A leucine at the end of a β-strand, just before a proline-containing loop, lies at the heart of this site on the copper chaperone CopZ from Pedobacter cryoconitis. Around it are largely nonpolar strands and part of a helix. The binder is a nanobody, and the structures and effects described here all come from computation, not experiment.

Target sequence: MKMLGLEISNLKDGYCISTVTLSVLNTPGAYLIAVLPGIMVISYEPLLTSVEKIMRAVTRLGYKIKKIVQ

Starting nanobody: QVQLVESGGGSVQAGGSLRLSCVASGDTSRIYVMGWFRQAPGKEREGVAALIKFVNRAYYADSVKGRFTVSLDNAKNTVYLQMNSLKPEDTALYYCAAGSSLRFSEFDTSTYRYWGQGTQVTVSA

Structure prediction before any mutation:
Amino acid sequence: MKMLGLEISNLKDGYCISTVTLSVLNTPGAYLIAVLPGIMVISYEPLLTSVEKIMRAVTRLGYKIKKIVQ
Amino acid sequence: QVQLVESGGGSVQAGGSLRLSCVASGDTSRIYVMGWFRQAPGKEREGVAALIKFVNRAYYADSVKGRFTVSLDNAKNTVYLQMNSLKPEDTALYYCAAGSSLRFSEFDTSTYRYWGQGTQVTVSA
Repeated sequence: MKMLGLEISNLKDGYCISTVTLSVLNTPGAYLIAVLPGIMVISYEPLLTSVEKIMRAVTRLGYKIKKIVQ
Repeated sequence: QVQLVESGGGSVQAGGSLRLSCVASGDTSRIYVMGWFRQAPGKEREGVAALIKFVNRAYYADSVKGRFTVSLDNAKNTVYLQMNSLKPEDTALYYCAAGSSLRFSEFDTSTYRYWGQGTQVTVSA
């Protein structure tokens, strides 16, 4: 298991946070540690998924990732 | 299980400073968030500061921004709350809290699984 932190632009209200959360949770092998306005912290299994796939689950909804912490 | 023990409370005059400590012990491997809460007599418990460990991101209640600073010593499993420019309104029982996840709000008490017994802070005029 590895850790990934994402700082996400304009992720502020509960509806938007819930939508991004669901998209990330649909990524096999990804688990959410923290979800707050502008921040997601994700635990993931490298054999099942990748940073790129997790980031795509966020960006395909139209959100921009400002910062990545590995 | 995780135990949290606060220390550093006491009495101080307005304008003074105190530093609270919270030592976490037990199986802390899944503690990803830590926070400070307070409760004054006759009032609801309120959030003061929170820290997400992995991204080292701190959040503060508006009433304490610029005066209080939360920090972490990972080697000692200890979170600190530096309280400067203290006011009588800061008088409360201060609790350390910890959890393995947070949702939407940094101060949602339902997501903090572990709580300390509290340390009293009293600020006199």

Residues are numbered sequentially along each chain, not by an antibody scheme. The leucine is target L36. The nanobody's CDR3 loop forms backbone hydrogen bonds with I33 and V35 of the same strand, CDR2 covers the neighboring sheet, and CDR1 touches M3 and I33. Each mutant is built from, and compared with, the best design so far.

## Mutant 1: position 101

With a change of S to I at position 101, affinity for the target will probably stay put. This CDR3 serine only grazes target I33, and isoleucine does little more, brushing L32 and I33. The added nonpolar bulk seems to find little to bury itself against, so the starting design stands.

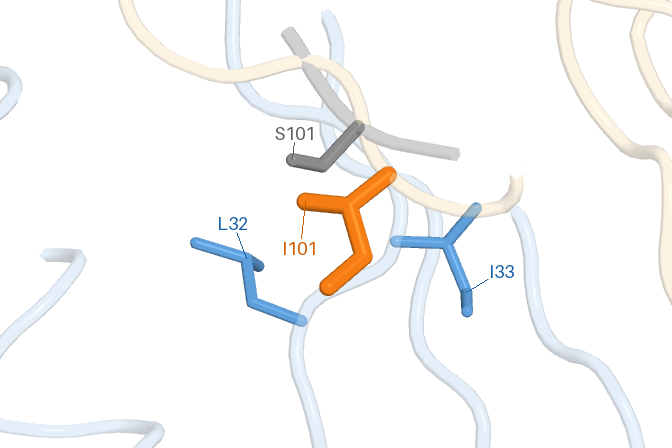
S to I at position 101 near target L32 and I33, with the old side chain gray, the new one orange and target residues blue. Each close-up shows one of several predicted models, with close polar atoms joined by dashes; only those that persist from model to model count as bonds in the text.

## Mutant 2: positions 57 and 102

Here R to Y at position 57 and L to V at position 102 are examined. Predicted binding is enhanced. In CDR2, tyrosine gives up arginine's salt bridge to target E7 but still rests against I39. In CDR3, valine keeps the backbone hydrogen bonds to target I33 and V35 and touches A34 as well as L36. Its branched shape favors an extended backbone, which may suit this strand pairing, though the pair must share the credit. Both changes are carried forward.

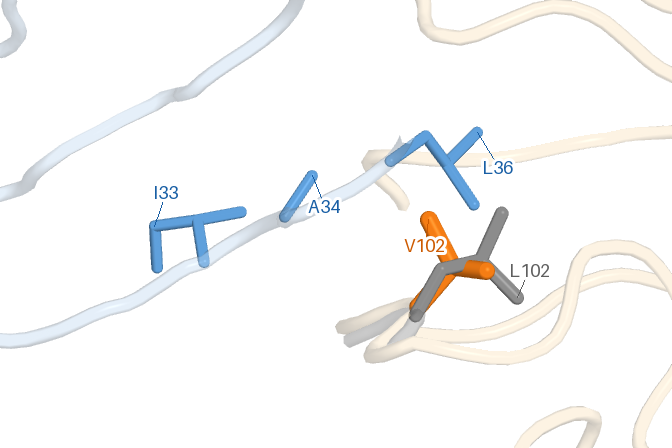
L to V at position 102, with target I33, A34 and L36.

## Mutant 3: position 106

Set against the best design so far, the mutant with E to P at position 106 is predicted to bind much more tightly. Both residues lean on target L36, but proline removes a charge beside that nonpolar side chain and may stiffen CDR3. Elsewhere, binder I52 reaches L36, V55 reaches I39, and Y59 gains a hydrogen bond to the backbone of P37. These gains apparently outweigh the loss of binder R103's hydrogen bond to target L32 and F104's side-chain contact with V35. Proline is kept.

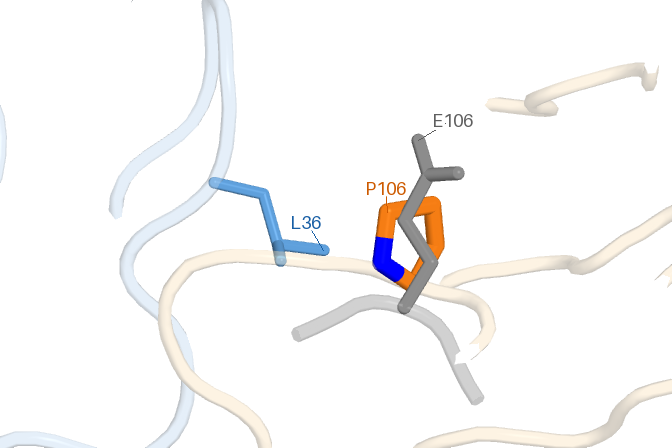
E to P at position 106, beside target L36.

## Mutant 4: positions 54 and 105

With F to M at position 54 and S to D at position 105, predicted binding weakens sharply. The CDR2 phenylalanine sits among target M3, L4, G5, V41, V69 and Q70. Methionine retains most of these, but both it and binder V55 lose V41. Position 105 only skims target L36 before and after. Either the missing ring or the new charge could be responsible, and neither change is kept.

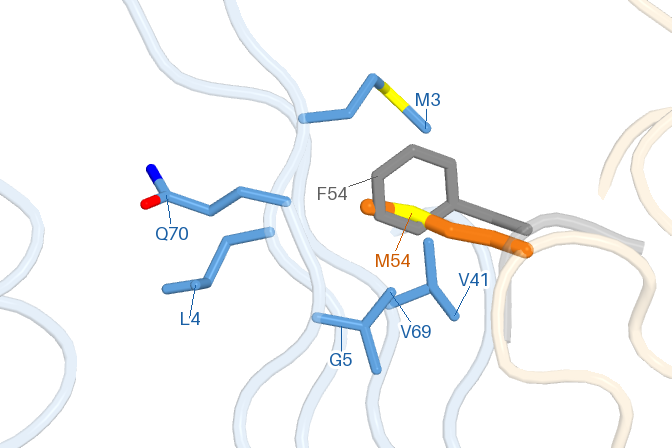
F to M at position 54, among target M3, L4, G5, V41, V69 and Q70.

## Mutant 5: positions 101 and 103

For S to D at position 101 with R to Q at position 103, the model expects binding to fall steeply. Serine, which by now rests on target I33, gives way to an aspartate that hardly reaches it. Arginine lay against target L32, whereas glutamine only brushes V35 and L36. Between them, binder V102 loses its backbone hydrogen bond to I33, suggesting that the strand pairing has loosened. The mutant is set aside.

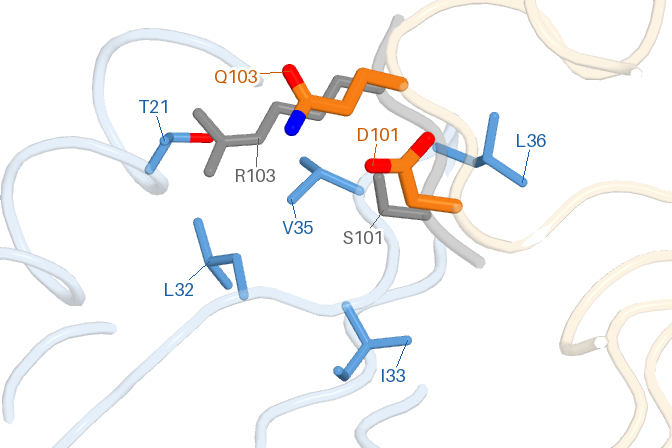
S to D at position 101 and R to Q at position 103, with target T21, L32, I33, V35 and L36.

## Mutant 6: positions 57 and 102

When introduced into this binder, Y to R at position 57 and V to L at position 102 greatly impair predicted binding. Tyrosine lies against target E7 and I39, while the restored arginine keeps only I39 and forms no salt bridge. Leucine preserves the backbone hydrogen bonds but loses side-chain contact with A34 and L36, and binder Y59 loses its bond to P37. Tyrosine and valine stay.

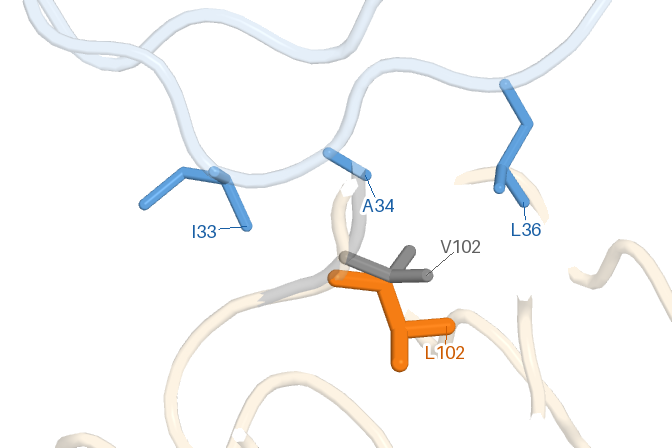
V to L at position 102, with target I33, A34 and L36.

## Mutant 7: positions 57 and 102

Given Y to N at position 57 and V to M at position 102, affinity will probably decrease a great deal. Asparagine touches target I39 but not E7. Methionine holds the backbone bonds and L36 but misses A34, and binder Y59 lets go of P37. A smaller polar residue and a longer flexible one may each fit less snugly. Neither is adopted.

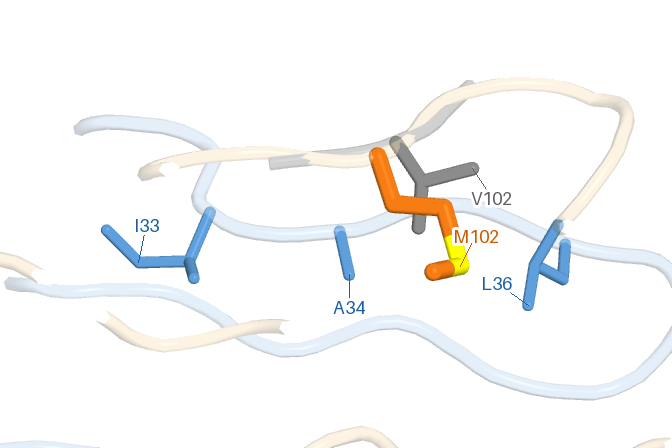
V to M at position 102, with target I33, A34 and L36.

## Mutant 8: positions 54 and 101

Next come F to S at position 54 and S to G at position 101. Predicted binding is greatly diminished. Serine at 54 retains only target M3 from the patch the ring covered, and binder V55 slips off G5 and I39. Glycine at 101 scarcely meets target I33. The vacated patch is the likelier cause, although the pair cannot prove it. Both are dropped.

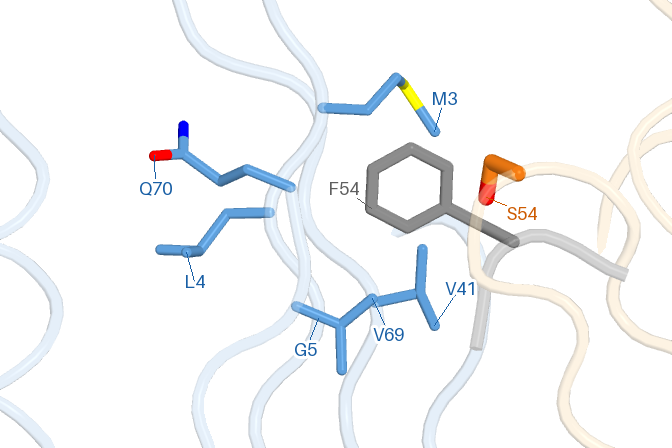
F to S at position 54, among target M3, L4, G5, V41, V69 and Q70.

## Mutant 9: position 57

Compared with the best design so far, the mutant with Y to R at position 57 alone is expected to bind far more weakly. Arginine again touches target I39 without pairing with E7, and binder Y59 no longer lies against P37. Tyrosine therefore matters in its own right, perhaps as a broad, rigid cover for this surface, and it remains. This also means that the loss in mutant 6 need not come from leucine.

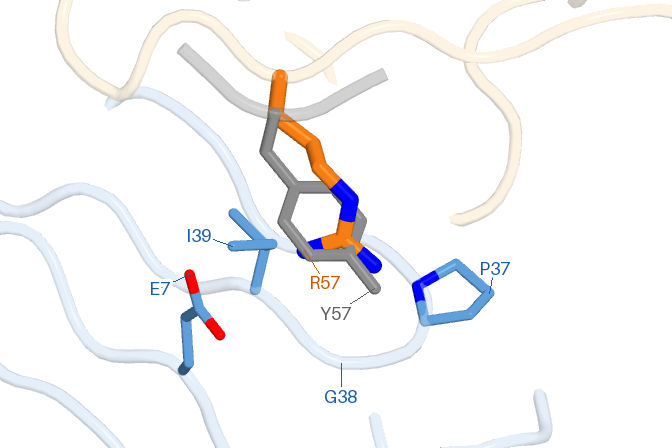
Y to R at position 57, near target E7, P37, G38 and I39.

## Mutant 10: positions 57 and 104

With Y to F at position 57 and F to H at position 104, modelled binding weakens greatly. The ring at 57 leaves target E7 and lies against G5, I39, V41 and V69, while binder F54 loses L4 and G5. In CDR3, F104 had touched G14 and I17 on the target helix and bonded to V35 through its backbone. The more polar histidine does neither. The binder seems to have shifted, and both changes are discarded.

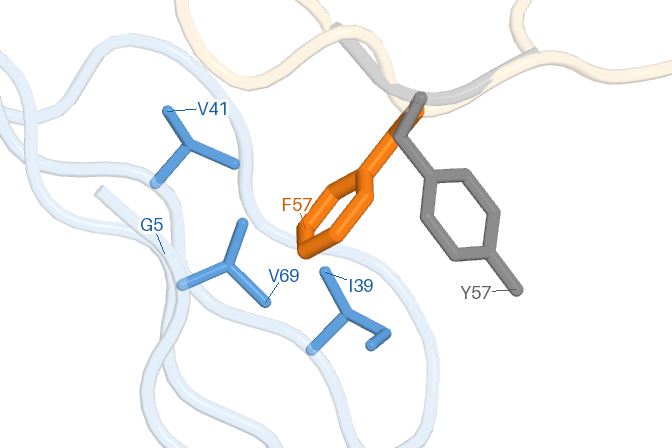
Y to F at position 57, with target G5, I39, V41 and V69 and the old binder laid onto the new pose.

## Mutant 11: position 54

For F to L at position 54, the model expects binding to fall. Leucine keeps target M3, L4 and V69 but loses G5, V41 and Q70, and binder V55 also loses V41. This single change suggests that being nonpolar is not enough: a flat ring can spread over the surface left open by a glycine. Phenylalanine stays.

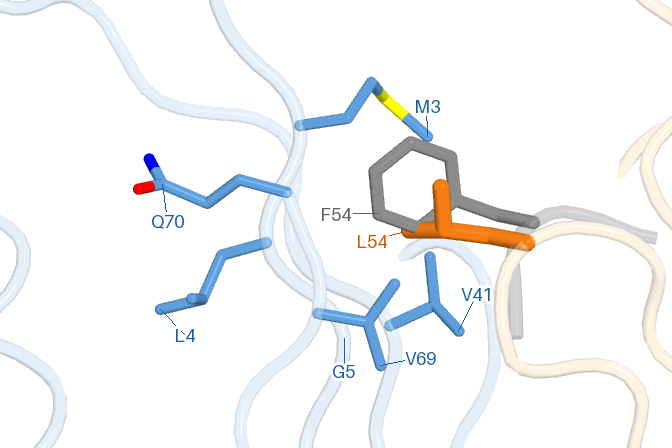
F to L at position 54, among target M3, L4, G5, V41, V69 and Q70.

## Mutant 12: positions 54 and 103

Introducing F to Y at position 54 and R to T at position 103 severely impairs predicted binding. Tyrosine keeps only target M3, perhaps because its hydroxyl is hard to accommodate in this mostly nonpolar patch. Threonine gives up target L32 for glancing contact with I17, V35 and L36, and binder Y59 loses its hydrogen bond. The two effects cannot be separated, and neither change is retained.

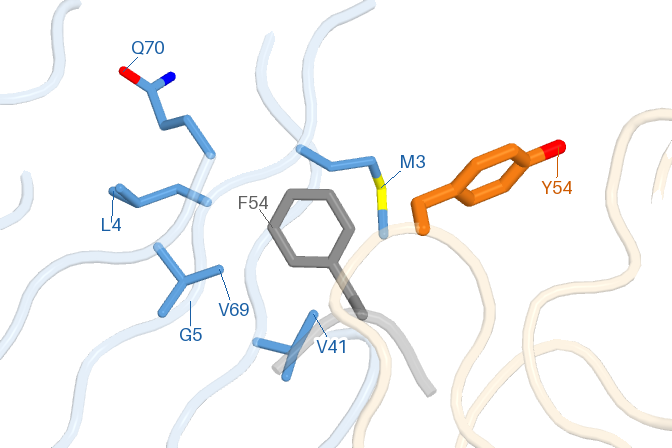
F to Y at position 54, among target M3, L4, G5, V41, V69 and Q70.

## Mutant 13: position 59

In the event of Y to K at position 59, affinity will probably drop markedly. This CDR2 tyrosine lies against target L36 and P37 and hydrogen bonds to the P37 backbone. Lysine makes no lasting contact, and binder F54, V55 and F104 each lose some of their hold. A flexible, charged chain seems a poor substitute for a ring that offers both nonpolar surface and a hydroxyl, so tyrosine is kept.

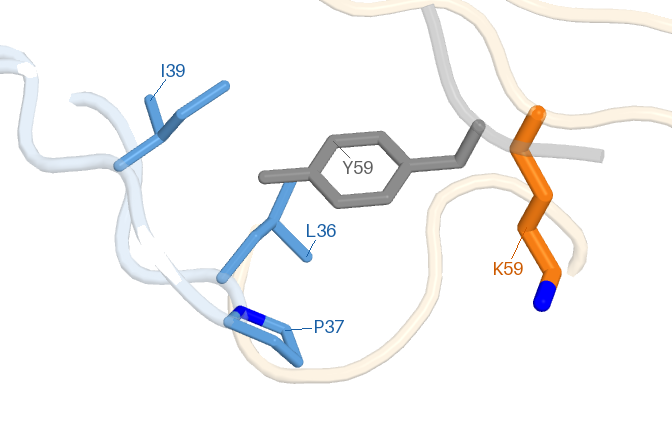
Y to K at position 59, near target L36, P37 and I39.

## Mutant 14: positions 57 and 106

Now consider Y to P at position 57 and P to G at position 106. Predicted binding is strongly diminished. The original residues touch target E7, I39 and L36, but the mutant cannot be placed reliably, so no new contacts explain the result. Proline might distort CDR2, and glycine might loosen CDR3. The mutant goes no further.

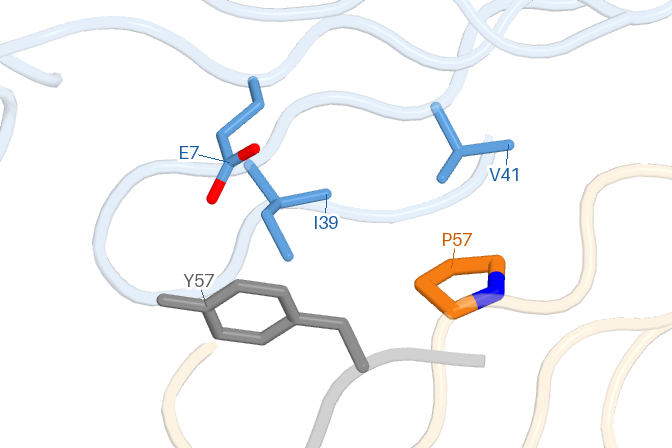
Y to P at position 57, with target E7, I39 and V41.

## Mutant 15: positions 32 and 102

Relative to the best design so far, the mutant with Y to G at position 32 and V to I at position 102 is predicted to bind much more weakly. In CDR1, glycine forfeits tyrosine's contacts with target M3 and I33. Isoleucine keeps L36 and the bond to V35, but loses A34 and the bond to I33. Even one extra carbon may disturb the pairing, though the glycine could also be responsible. Neither is carried forward.

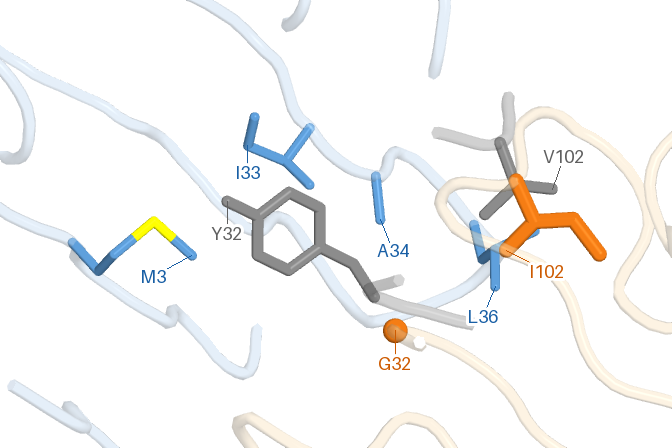
Y to G at position 32 and V to I at position 102, with target M3, I33, A34 and L36.

## Mutant 16: positions 59 and 102

With Y to L at position 59 and V to A at position 102, computed binding weakens substantially. Leucine still meets target L36 but loses P37 and has no hydroxyl to bond with it. Alanine loses A34, L36 and the backbone bond to V35. A new hydrogen bond from binder S101 to the backbone of target I33 evidently does not compensate, and the mutant is set aside.

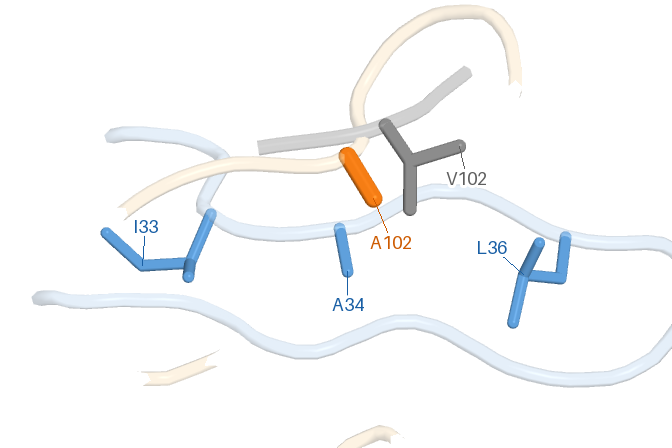
V to A at position 102, with target I33, A34 and L36.

## Mutant 17: positions 32 and 101

For Y to N at position 32 with S to N at position 101, the model expects binding to rise. N32 gives up target M3 but still touches I33. N101 trades serine's contact with I33 for a hydrogen bond to the backbone of target L32. An uncharged amide is well suited to an exposed strand edge, so that bond may explain the gain, although neither change is tested alone. Both are carried forward.

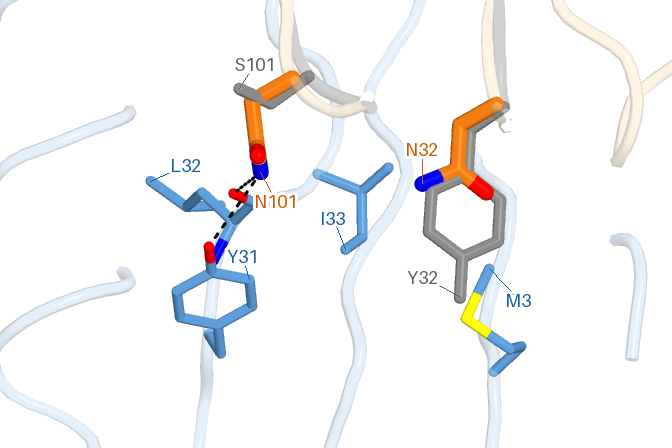
Y to N at position 32 and S to N at position 101, with target M3, Y31, L32 and I33.

## Mutant 18: positions 52 and 59

When introduced together, I to W at position 52 and Y to W at position 59 badly impair predicted binding. Both original CDR2 residues touch target L36, and tyrosine also holds P37. The mutant settles into no dependable arrangement, so crowding by the large rings is only a guess. Neither change is kept.

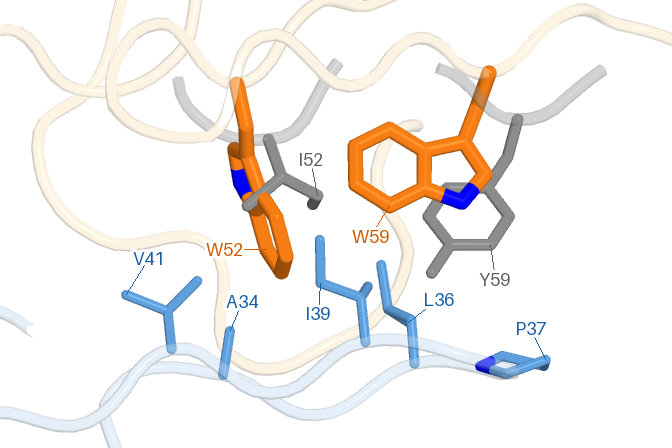
I to W at position 52 and Y to W at position 59, with target A34, L36, P37, I39 and V41.

## The final design

The best design overall is mutant 17, which differs from the start by N32, Y57, N101, V102 and P106. It is predicted to bind far better than the starting nanobody, and its interface is modelled with confidence.

Final sequence: QVQLVESGGGSVQAGGSLRLSCVASGDTSRINVMGWFRQAPGKEREGVAALIKFVNYAYYADSVKGRFTVSLDNAKNTVYLQMNSLKPEDTALYYCAAGSNVRFSPFDTSTYRYWGQGTQVTVSA

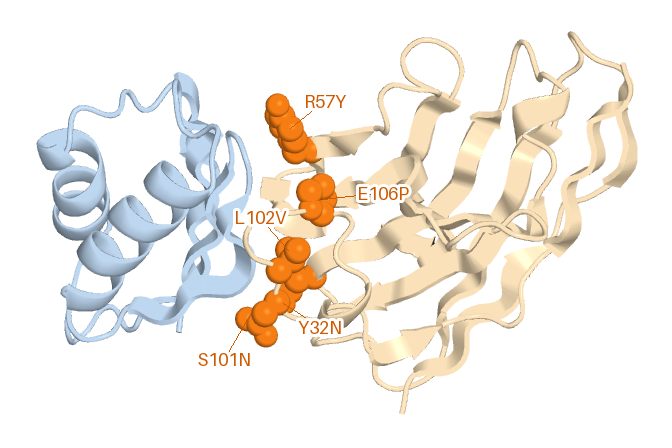
The final complex, with the target pale blue, the binder pale orange and the side chains that differ from the start as orange spheres.

## What this target wants

The predictions favor a binder that pairs with the target strand at I33 and V35 and surrounds L36 with uncharged side chains. In CDR3, that means a compact valine at 102, phenylalanine at 104 reaching the helix, and proline at 106, the clearest single gain. Asparagines at 32 and 101 are favored as a pair.

In CDR2, the predictions favor phenylalanine at 54 over the patch around target G5, tyrosine at 57 against E7 and I39, and tyrosine at 59 holding L36 and P37, supported by the nonpolar I52 and V55. They argue against leucine at 54, arginine at 57 and lysine at 59, each tested alone. Paired changes give weaker grounds to avoid other residues at 54 and 102, replacing R103 or F104, adding negative charge to CDR3, or placing tryptophans around target L36.